# Nanobody variants against maleylpyruvate isomerase

Target, bacterial maleylpyruvate isomerase: MSTLYSYFRSSAAYRVRIALNLKGLAYETVPVHLVRDGGEQRKPAYRALNVNGLVPTFVEDGVNLHQSLAIIEYLEEIHPTPALLPADPVARAQVRALALDIAADIHPIDNLRVLRYLKHDLGVTDAQKDAWYVHWVMEGFTSLEARLAAQSSPGRFTFGDTPTLADCCLVPQVYNANRFRVDMTPFPRIAAVTAHCLTLDAFRRAAPEAQPDAE

Starting nanobody (each chain is numbered sequentially as shown): QLQLVESGGGLVQAGGSLRLSCTASGFTLLMGWFRQGPGKEREFVASILTLLGFTYYADSVKGRFTISRDNAKNTLYLQMNSLKSEDTAVYYCAATNSASGFSPEAESYFDYWGKGTRVTVSS

Computed backbone of the complex, before any changes:
Amino acid sequence: MSTLYSYFRSSAAYRVRIALNLKGLAYETVPVHLVRDGGEQRKPAYRALNVNGLVPTFVEDGVNLHQSLAIIEYLEEIHPTPALLPADPVARAQVRALALDIAADIHPIDNLRVLRYLKHDLGVTDAQKDAWYVHWVMEGFTSLEARLAAQSSPGRFTFGDTPTLADCCLVPQVYNANRFRVDMTPFPRIAAVTAHCLTLDAFRRAAPEAQPDAE
Amino acid sequence: QLQLVESGGGLVQAGGSLRLSCTASGFTLLMGWFRQGPGKEREFVASILTLLGFTYYADSVKGRFTISRDNAKNTLYLQMNSLKSEDTAVYYCAATNSASGFSPEAESYFDYWGKGTRVTVSS
């Protein structure tokens, strides 16, 4: 029995939902609301499960894992088919680098925790907080778009014609940017890859609106 | 066969507003609005990608028209504000389920079409 502790709008939890669906793995969702009552992730009950106070947490047969990319790499090792990483070492590194461009460089500086700190602790206005978000996601997507546009043999997805770890990271970041009304028109390759991902049921079933805690 | 049913067309004075709706009978990857004015070829107005809300607008309507969709109801909307006489046209709802050759503003990319709803803007 696999359990995912998730908030429907969490980009990191969304990545794991996509990966589980792409691998055809059943799991139970336990909602963790990140806003209600100051955030359930801050409460002692959740912190006993994940001391970082973050989602997702993945629990399976006594194994307790945090960090979305680590969870997906674990799933890749114990359920290698269908693969989310290519076999060739250079290609594997390139897919991981694309995933990390999102998960390590874009998502953390625009995460809820940072935005709340800017607003409540540093006293920035809502307009300044939104400008911070837009600035950094635009910087990250500009670089990612350039990488995708420079591919000599562009496929339907971020890397080739099958979904990878990088696609699991991209779609949630695009969803998040859309909620902030970021203008995506400069990013036609990101848009095309996103459209291809959304033709797959695995990506659609993972969407925030399809989750049991959707509002 | 995917079906698209439009509503909301009518007569409106210049400077006024009108809201068009289109309900799809099933999943659509991309939905949009095209229009054909008197004596003109059909032209792109706006389109929107499912779930993630990527929006595309013709230059002639940017800032005046807003496209949106309710994915739970499979319903597309076009809020038209600050209407001008040159907005007079038959407005067509269009959709596709294909991502091949993703071209969200191109008429040929859309596979399914509604019957159209007439919008007349009077001075």

All structures and all effects of mutations described here are computed predictions, not measurements.

1. The starting nanobody is the first template. Does mutating its threonine 50 to serine and phenylalanine 102 to tyrosine bring about stronger binding? Result: No, predicted binding weakens greatly. In the template, Thr50 only grazes target Leu198, while Phe102 rests on target Ala191, Ala192 and Ala195. The candidate cannot be placed reliably on the target, so there are no new contacts to compare, and this pair alone does not show which mutation is responsible.

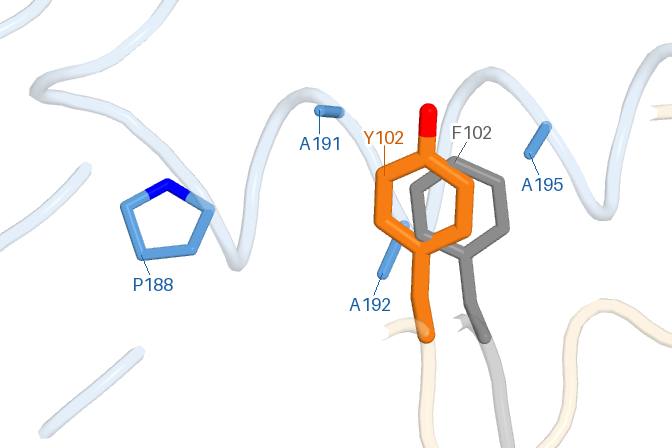
Phenylalanine 102 (gray) to tyrosine (orange), with target Pro188, Ala191, Ala192 and Ala195 in blue. Dashes in these pictures mark polar contacts in a single prediction; the discussion ignores those that don't recur across predictions.

2. Suppose a binder must be at least as good as the template. Does the candidate with leucine 49 to glycine and leucine 52 to phenylalanine clear that bar? Result: No, it is predicted to fall far short. Binder Leu49 lies against target Ala195 and Leu198, and binder Leu52 against target Val174, Tyr175, Thr194 and Leu198. No dependable binding position emerges for the candidate. Glycine removes a nonpolar side chain and phenylalanine adds bulk, and either could be the cause.

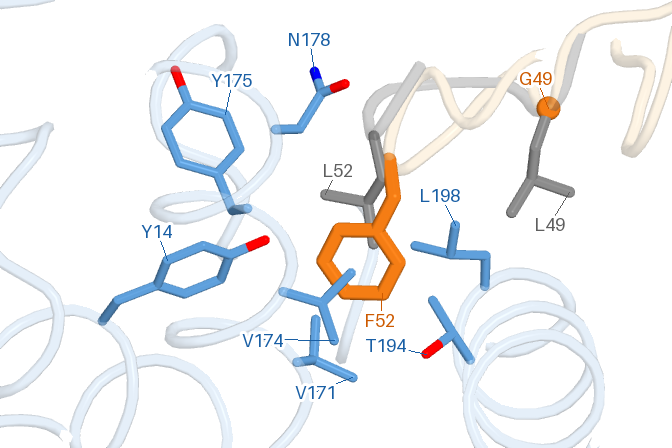
Leucine 49 to glycine and leucine 52 to phenylalanine, laid onto the template's pose near target Val174, Tyr175 and Leu198.

3. How would phenylalanine 54 to isoleucine change the binder's engagement with the target? Result: It strengthens predicted engagement, and this candidate becomes the template. Binder Phe54 touches target Val174, Met184 and Ala191. Ile54 keeps Val174 and Met184 but gives up Ala191, while binder Tyr56 gains a contact with target Thr185. The smaller nonpolar side chain may let this stretch of the binder settle more comfortably.

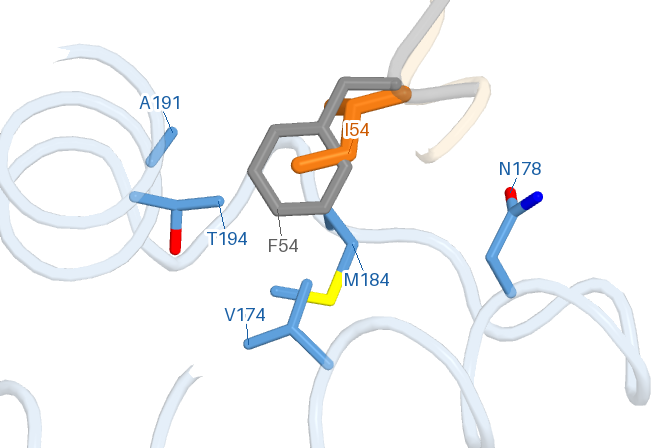
Phenylalanine 54 to isoleucine, with target Val174, Met184 and Ala191.

4. Would the candidate with isoleucine 54 to lysine bind less well than the template? Result: Yes, it is predicted to bind far less well. Binder Ile54 meets target Val174 and Met184, whereas the lysine candidate has no convincing fit. A charged group is probably costly to bury against these nonpolar residues.

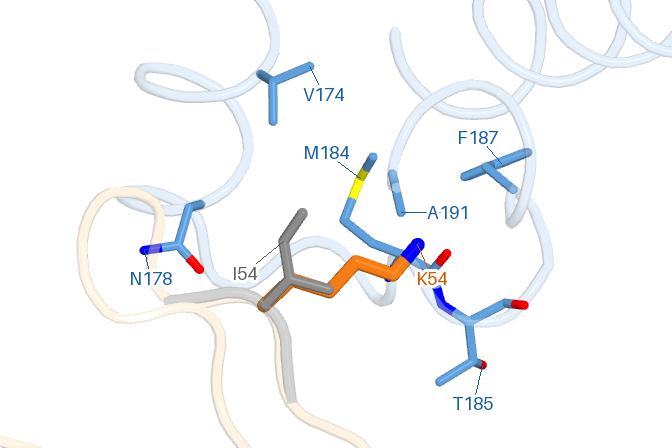
Isoleucine 54 to lysine, laid onto the template's pose near target Val174, Met184 and Phe187.

5. Does alanine 99 to glutamine give stronger binding than the template's? Result: No, predicted binding drops sharply. Binder Ala99 sits against target Ala195 and His196, and its backbone hydrogen-bonds to that histidine. With glutamine, the binder's placement becomes uncertain, perhaps because a long side chain has no room so close to the target helix.

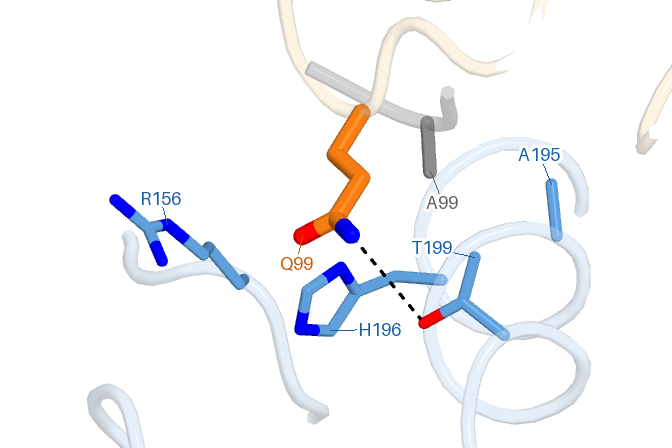
Alanine 99 to glutamine, with target Arg156, Ala195, His196 and Thr199.

6. Does the candidate with alanine 99 to threonine at least equal the template? Result: No, its predicted binding falls far short. The close fit of Ala99 against target Ala195 and His196 gives way to no reliable arrangement. Threonine is shorter than glutamine but branches next to the backbone, so even modest extra bulk seems too much here.

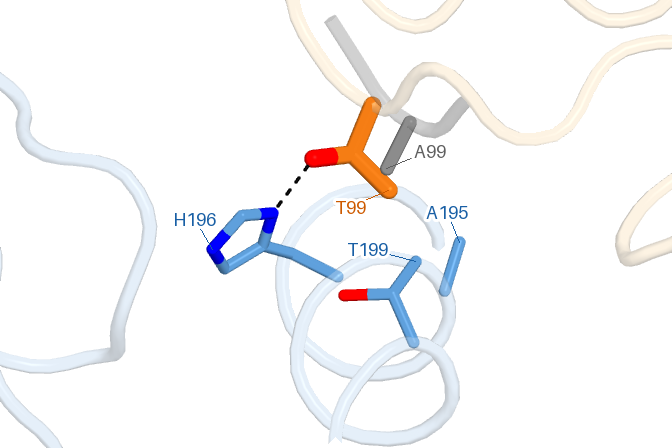
Alanine 99 to threonine, with target Ala195, His196 and Thr199.

7. What would alanine 99 to serine do to engagement with the target? Result: It leaves predicted engagement about unchanged, and the template keeps alanine. Ser99 still touches target His196, trades target Ala195 for Ala192, and hydrogen-bonds to the backbone of target Arg156 in place of the bond to His196. The binder also shifts. Its Phe27 and Leu51 leave target Arg204 for Thr199 and Leu198 respectively, its Leu49 gains target Ala191, and its Leu52 loses target Tyr175. Serine appears small enough to be accommodated, with gains and losses roughly cancelling.

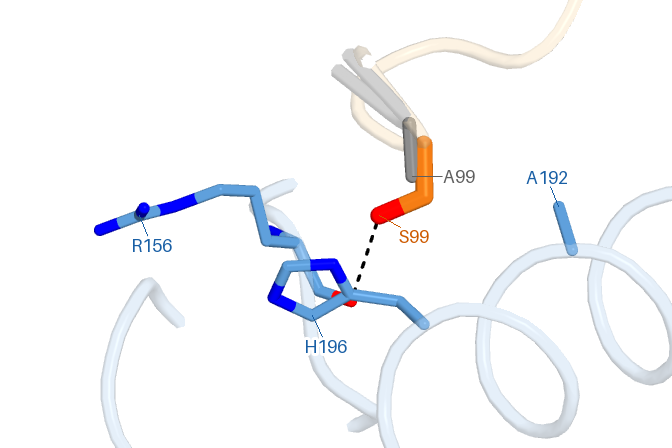
Alanine 99 to serine, with the template laid onto the new pose near target Arg156, Ala192 and His196.

8. Would leucine 29 to alanine make the nanobody bind less well than the template? Result: Yes, far less well in the prediction. Binder Leu29 covers target Ala195 and Leu198, and the alanine candidate finds no well-defined position. A methyl group probably cannot reach this nonpolar face of the helix.

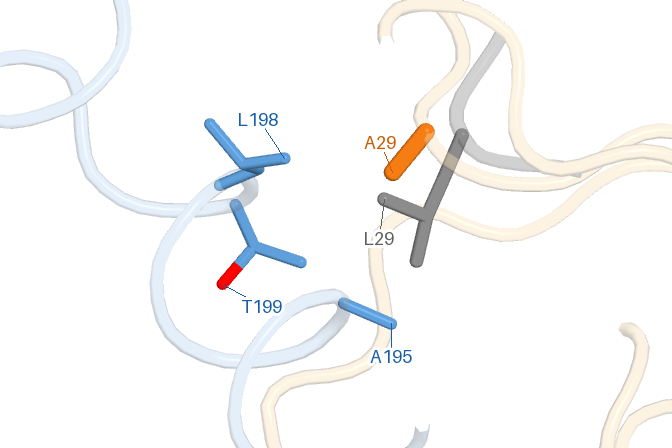
Leucine 29 to alanine, with target Ala195, Leu198 and Thr199.

9. Do leucine 52 to phenylalanine and glutamate 107 to leucine together bring about stronger binding? Result: Yes, predicted binding is much stronger, and both mutations enter the template. Binder Phe52 keeps the leucine's contacts with target Val174, Tyr175, Thr194 and Leu198, along with the backbone hydrogen bond to target Asn178. It also reaches target Tyr14 and Val171. Binder residue 107 makes no lasting target contact before or after. Better filling of a largely nonpolar pocket is a plausible explanation, although neither mutation is tested alone. Since Phe52 can fit here, suspicion in candidate 2 falls on Gly49.

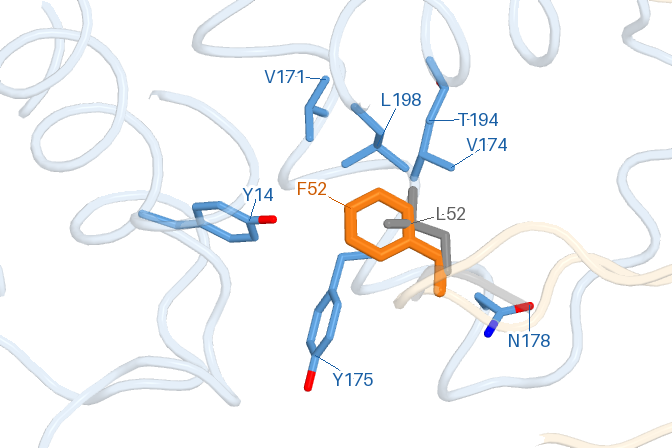
Leucine 52 to phenylalanine, with target Tyr14, Val171, Val174, Tyr175 and Leu198.

10. With the new template setting the bar, does phenylalanine 52 to arginine clear it? Result: No, it is predicted to miss by a wide margin. The binder's ring occupies the pocket around target Tyr14, Val171, Val174 and Leu198, while the arginine candidate has no trustworthy placement. Size alone seems insufficient, as these surroundings offer little to compensate for a buried charge.

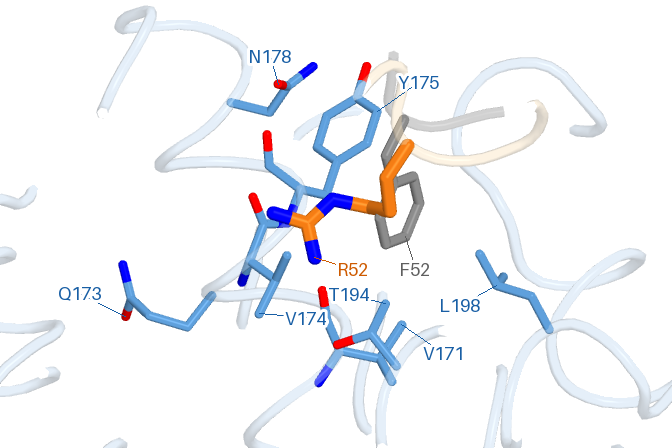
Phenylalanine 52 to arginine, laid onto the template's pose near target Val171, Val174, Tyr175 and Leu198.

11. How would serine 100 to glutamate alter engagement with the target? Result: It strengthens predicted engagement, and the mutation joins the template. Binder Ser100 only brushes target His196, whereas Glu100 forms a salt bridge with target Arg156. The longer, negatively charged side chain likely helps by adding a charge pair where the binder had little contact.

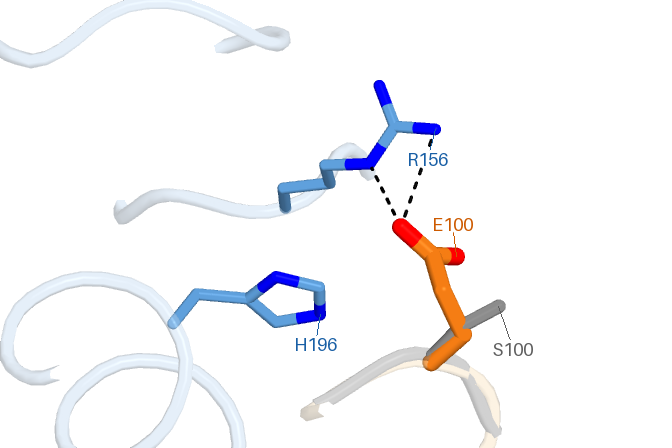
Serine 100 to glutamate, with target Arg156 and His196.

12. Would the candidate with tyrosine 56 to serine bind less well than the template? Result: Yes, it is expected to bind less well. Binder Tyr56 leans on Thr185 in a target loop, but Ser56 keeps no consistent contact with the target. Serine is probably too short to span the gap.

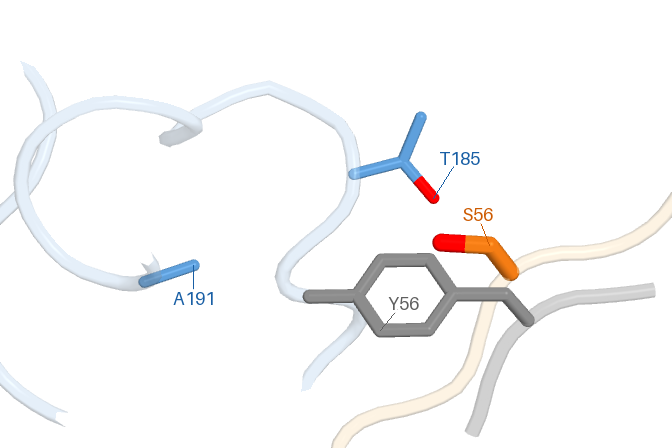
Tyrosine 56 to serine, with target Thr185 and Ala191.

13. Does tyrosine 56 to arginine produce stronger binding than the template's? Result: No, modelled binding weakens. Arg56 merely skims target Met184, Thr185 and Ala191, where tyrosine rests against Thr185. Arginine has the length, but its flexible, charged side chain seems a poor substitute for the ring.

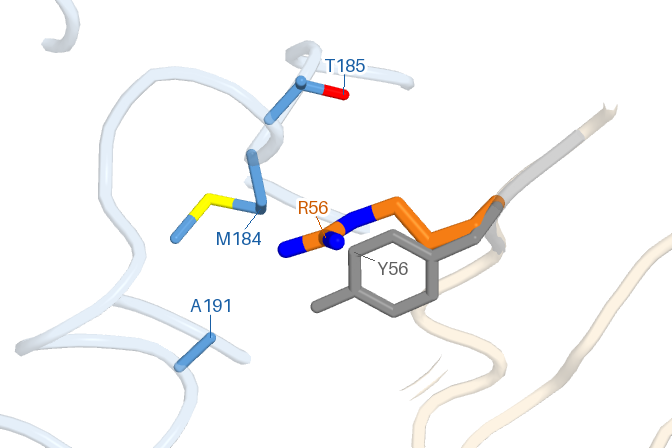
Tyrosine 56 to arginine, with target Met184, Thr185 and Ala191.

14. Is the candidate with phenylalanine 102 to tyrosine at least as good as the template? Result: Yes, its predicted binding is about equal, and the template keeps phenylalanine. Both rings lie on target Ala191, Ala192 and Ala195, so the added hydroxyl appears to matter little. This points to Ser50 as the trouble in candidate 1, though the template has since changed and the light contact of Thr50 does not explain so large a loss.

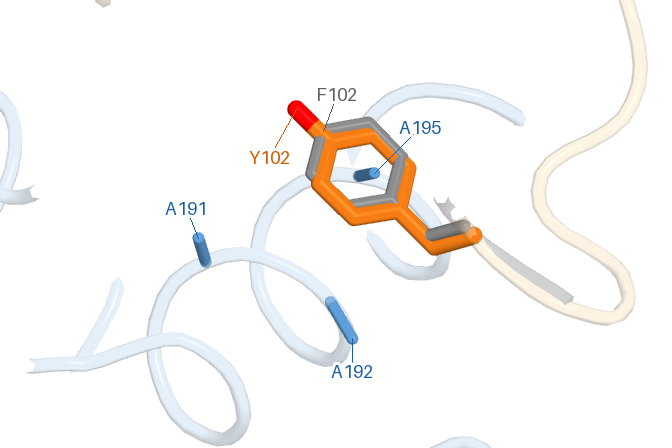
Phenylalanine 102 to tyrosine, with target Ala191, Ala192 and Ala195.

15. Would the candidate with leucine 51 to arginine and phenylalanine 52 to serine bind less well than the template? Result: Yes, predicted binding is far weaker. Binder Leu51 lies against target Arg204 and binder Phe52 fills the nonpolar pocket, but the candidate cannot be positioned with confidence. Arg51 may repel target Arg204, and Ser52 may leave the pocket empty. The two effects cannot be separated here.

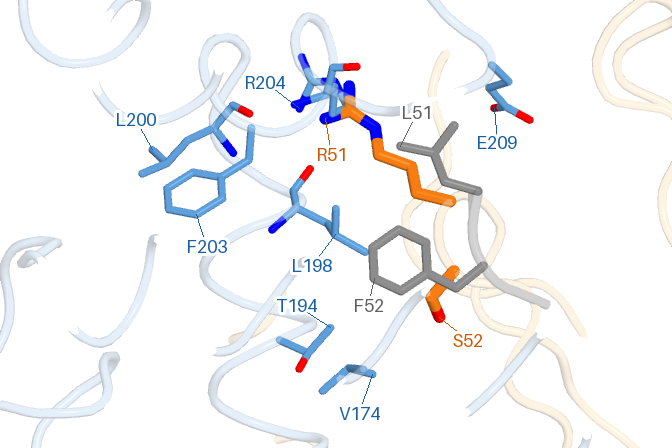
Leucine 51 to arginine and phenylalanine 52 to serine, laid onto the template's pose near target Val174, Leu198 and Arg204.

The best design overall is candidate 11: QLQLVESGGGLVQAGGSLRLSCTASGFTLLMGWFRQGPGKEREFVASILTLFGITYYADSVKGRFTISRDNAKNTLYLQMNSLKSEDTAVYYCAATNSAEGFSPEALSYFDYWGKGTRVTVSS

It carries leucine 52 to phenylalanine, phenylalanine 54 to isoleucine, serine 100 to glutamate and glutamate 107 to leucine. Its interface is modelled with confidence, and it is predicted to bind far better than the starting nanobody.

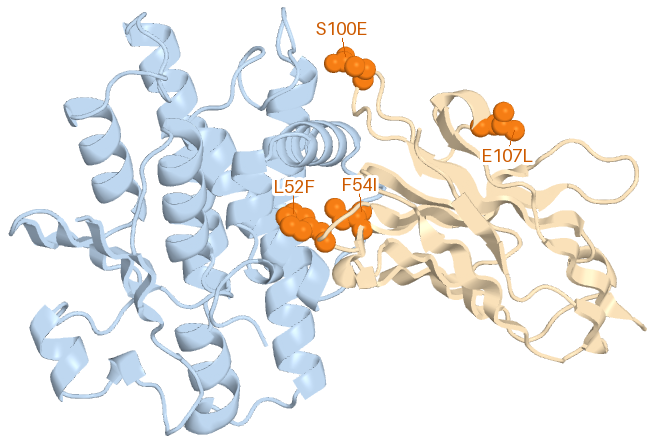
The final complex, with the target in pale blue, the binder in pale orange and side chains that differ from the start as orange spheres.

Against this target, the predictions favor a nonpolar core laid across the helices that carry target Val174 and Leu198. At binder position 52 they favor phenylalanine, reaching toward target Tyr14 and Val171, though its gain is seen only alongside binder Leu107. Binder Leu29 and Leu49 cover target Ala195 and Leu198, with binder Thr50 beside them, and binder Phe27 and Leu51 rest on target Arg204. Position 54 does better with isoleucine than with phenylalanine, and position 99 needs a very small side chain, alanine or serine. Around this core, the predictions favor tyrosine at 56 against target Thr185, glutamate at 100 paired with target Arg156, and either phenylalanine or tyrosine at 102 over the target's alanine patch.

They disfavor positive charge at binder positions 52 and 54, side chains larger than serine at 99, shortening Leu29 and losing the ring at 56. Glycine at 49, serine at 50 or 52 and arginine at 51 also call for caution, although each appears only in a double mutant.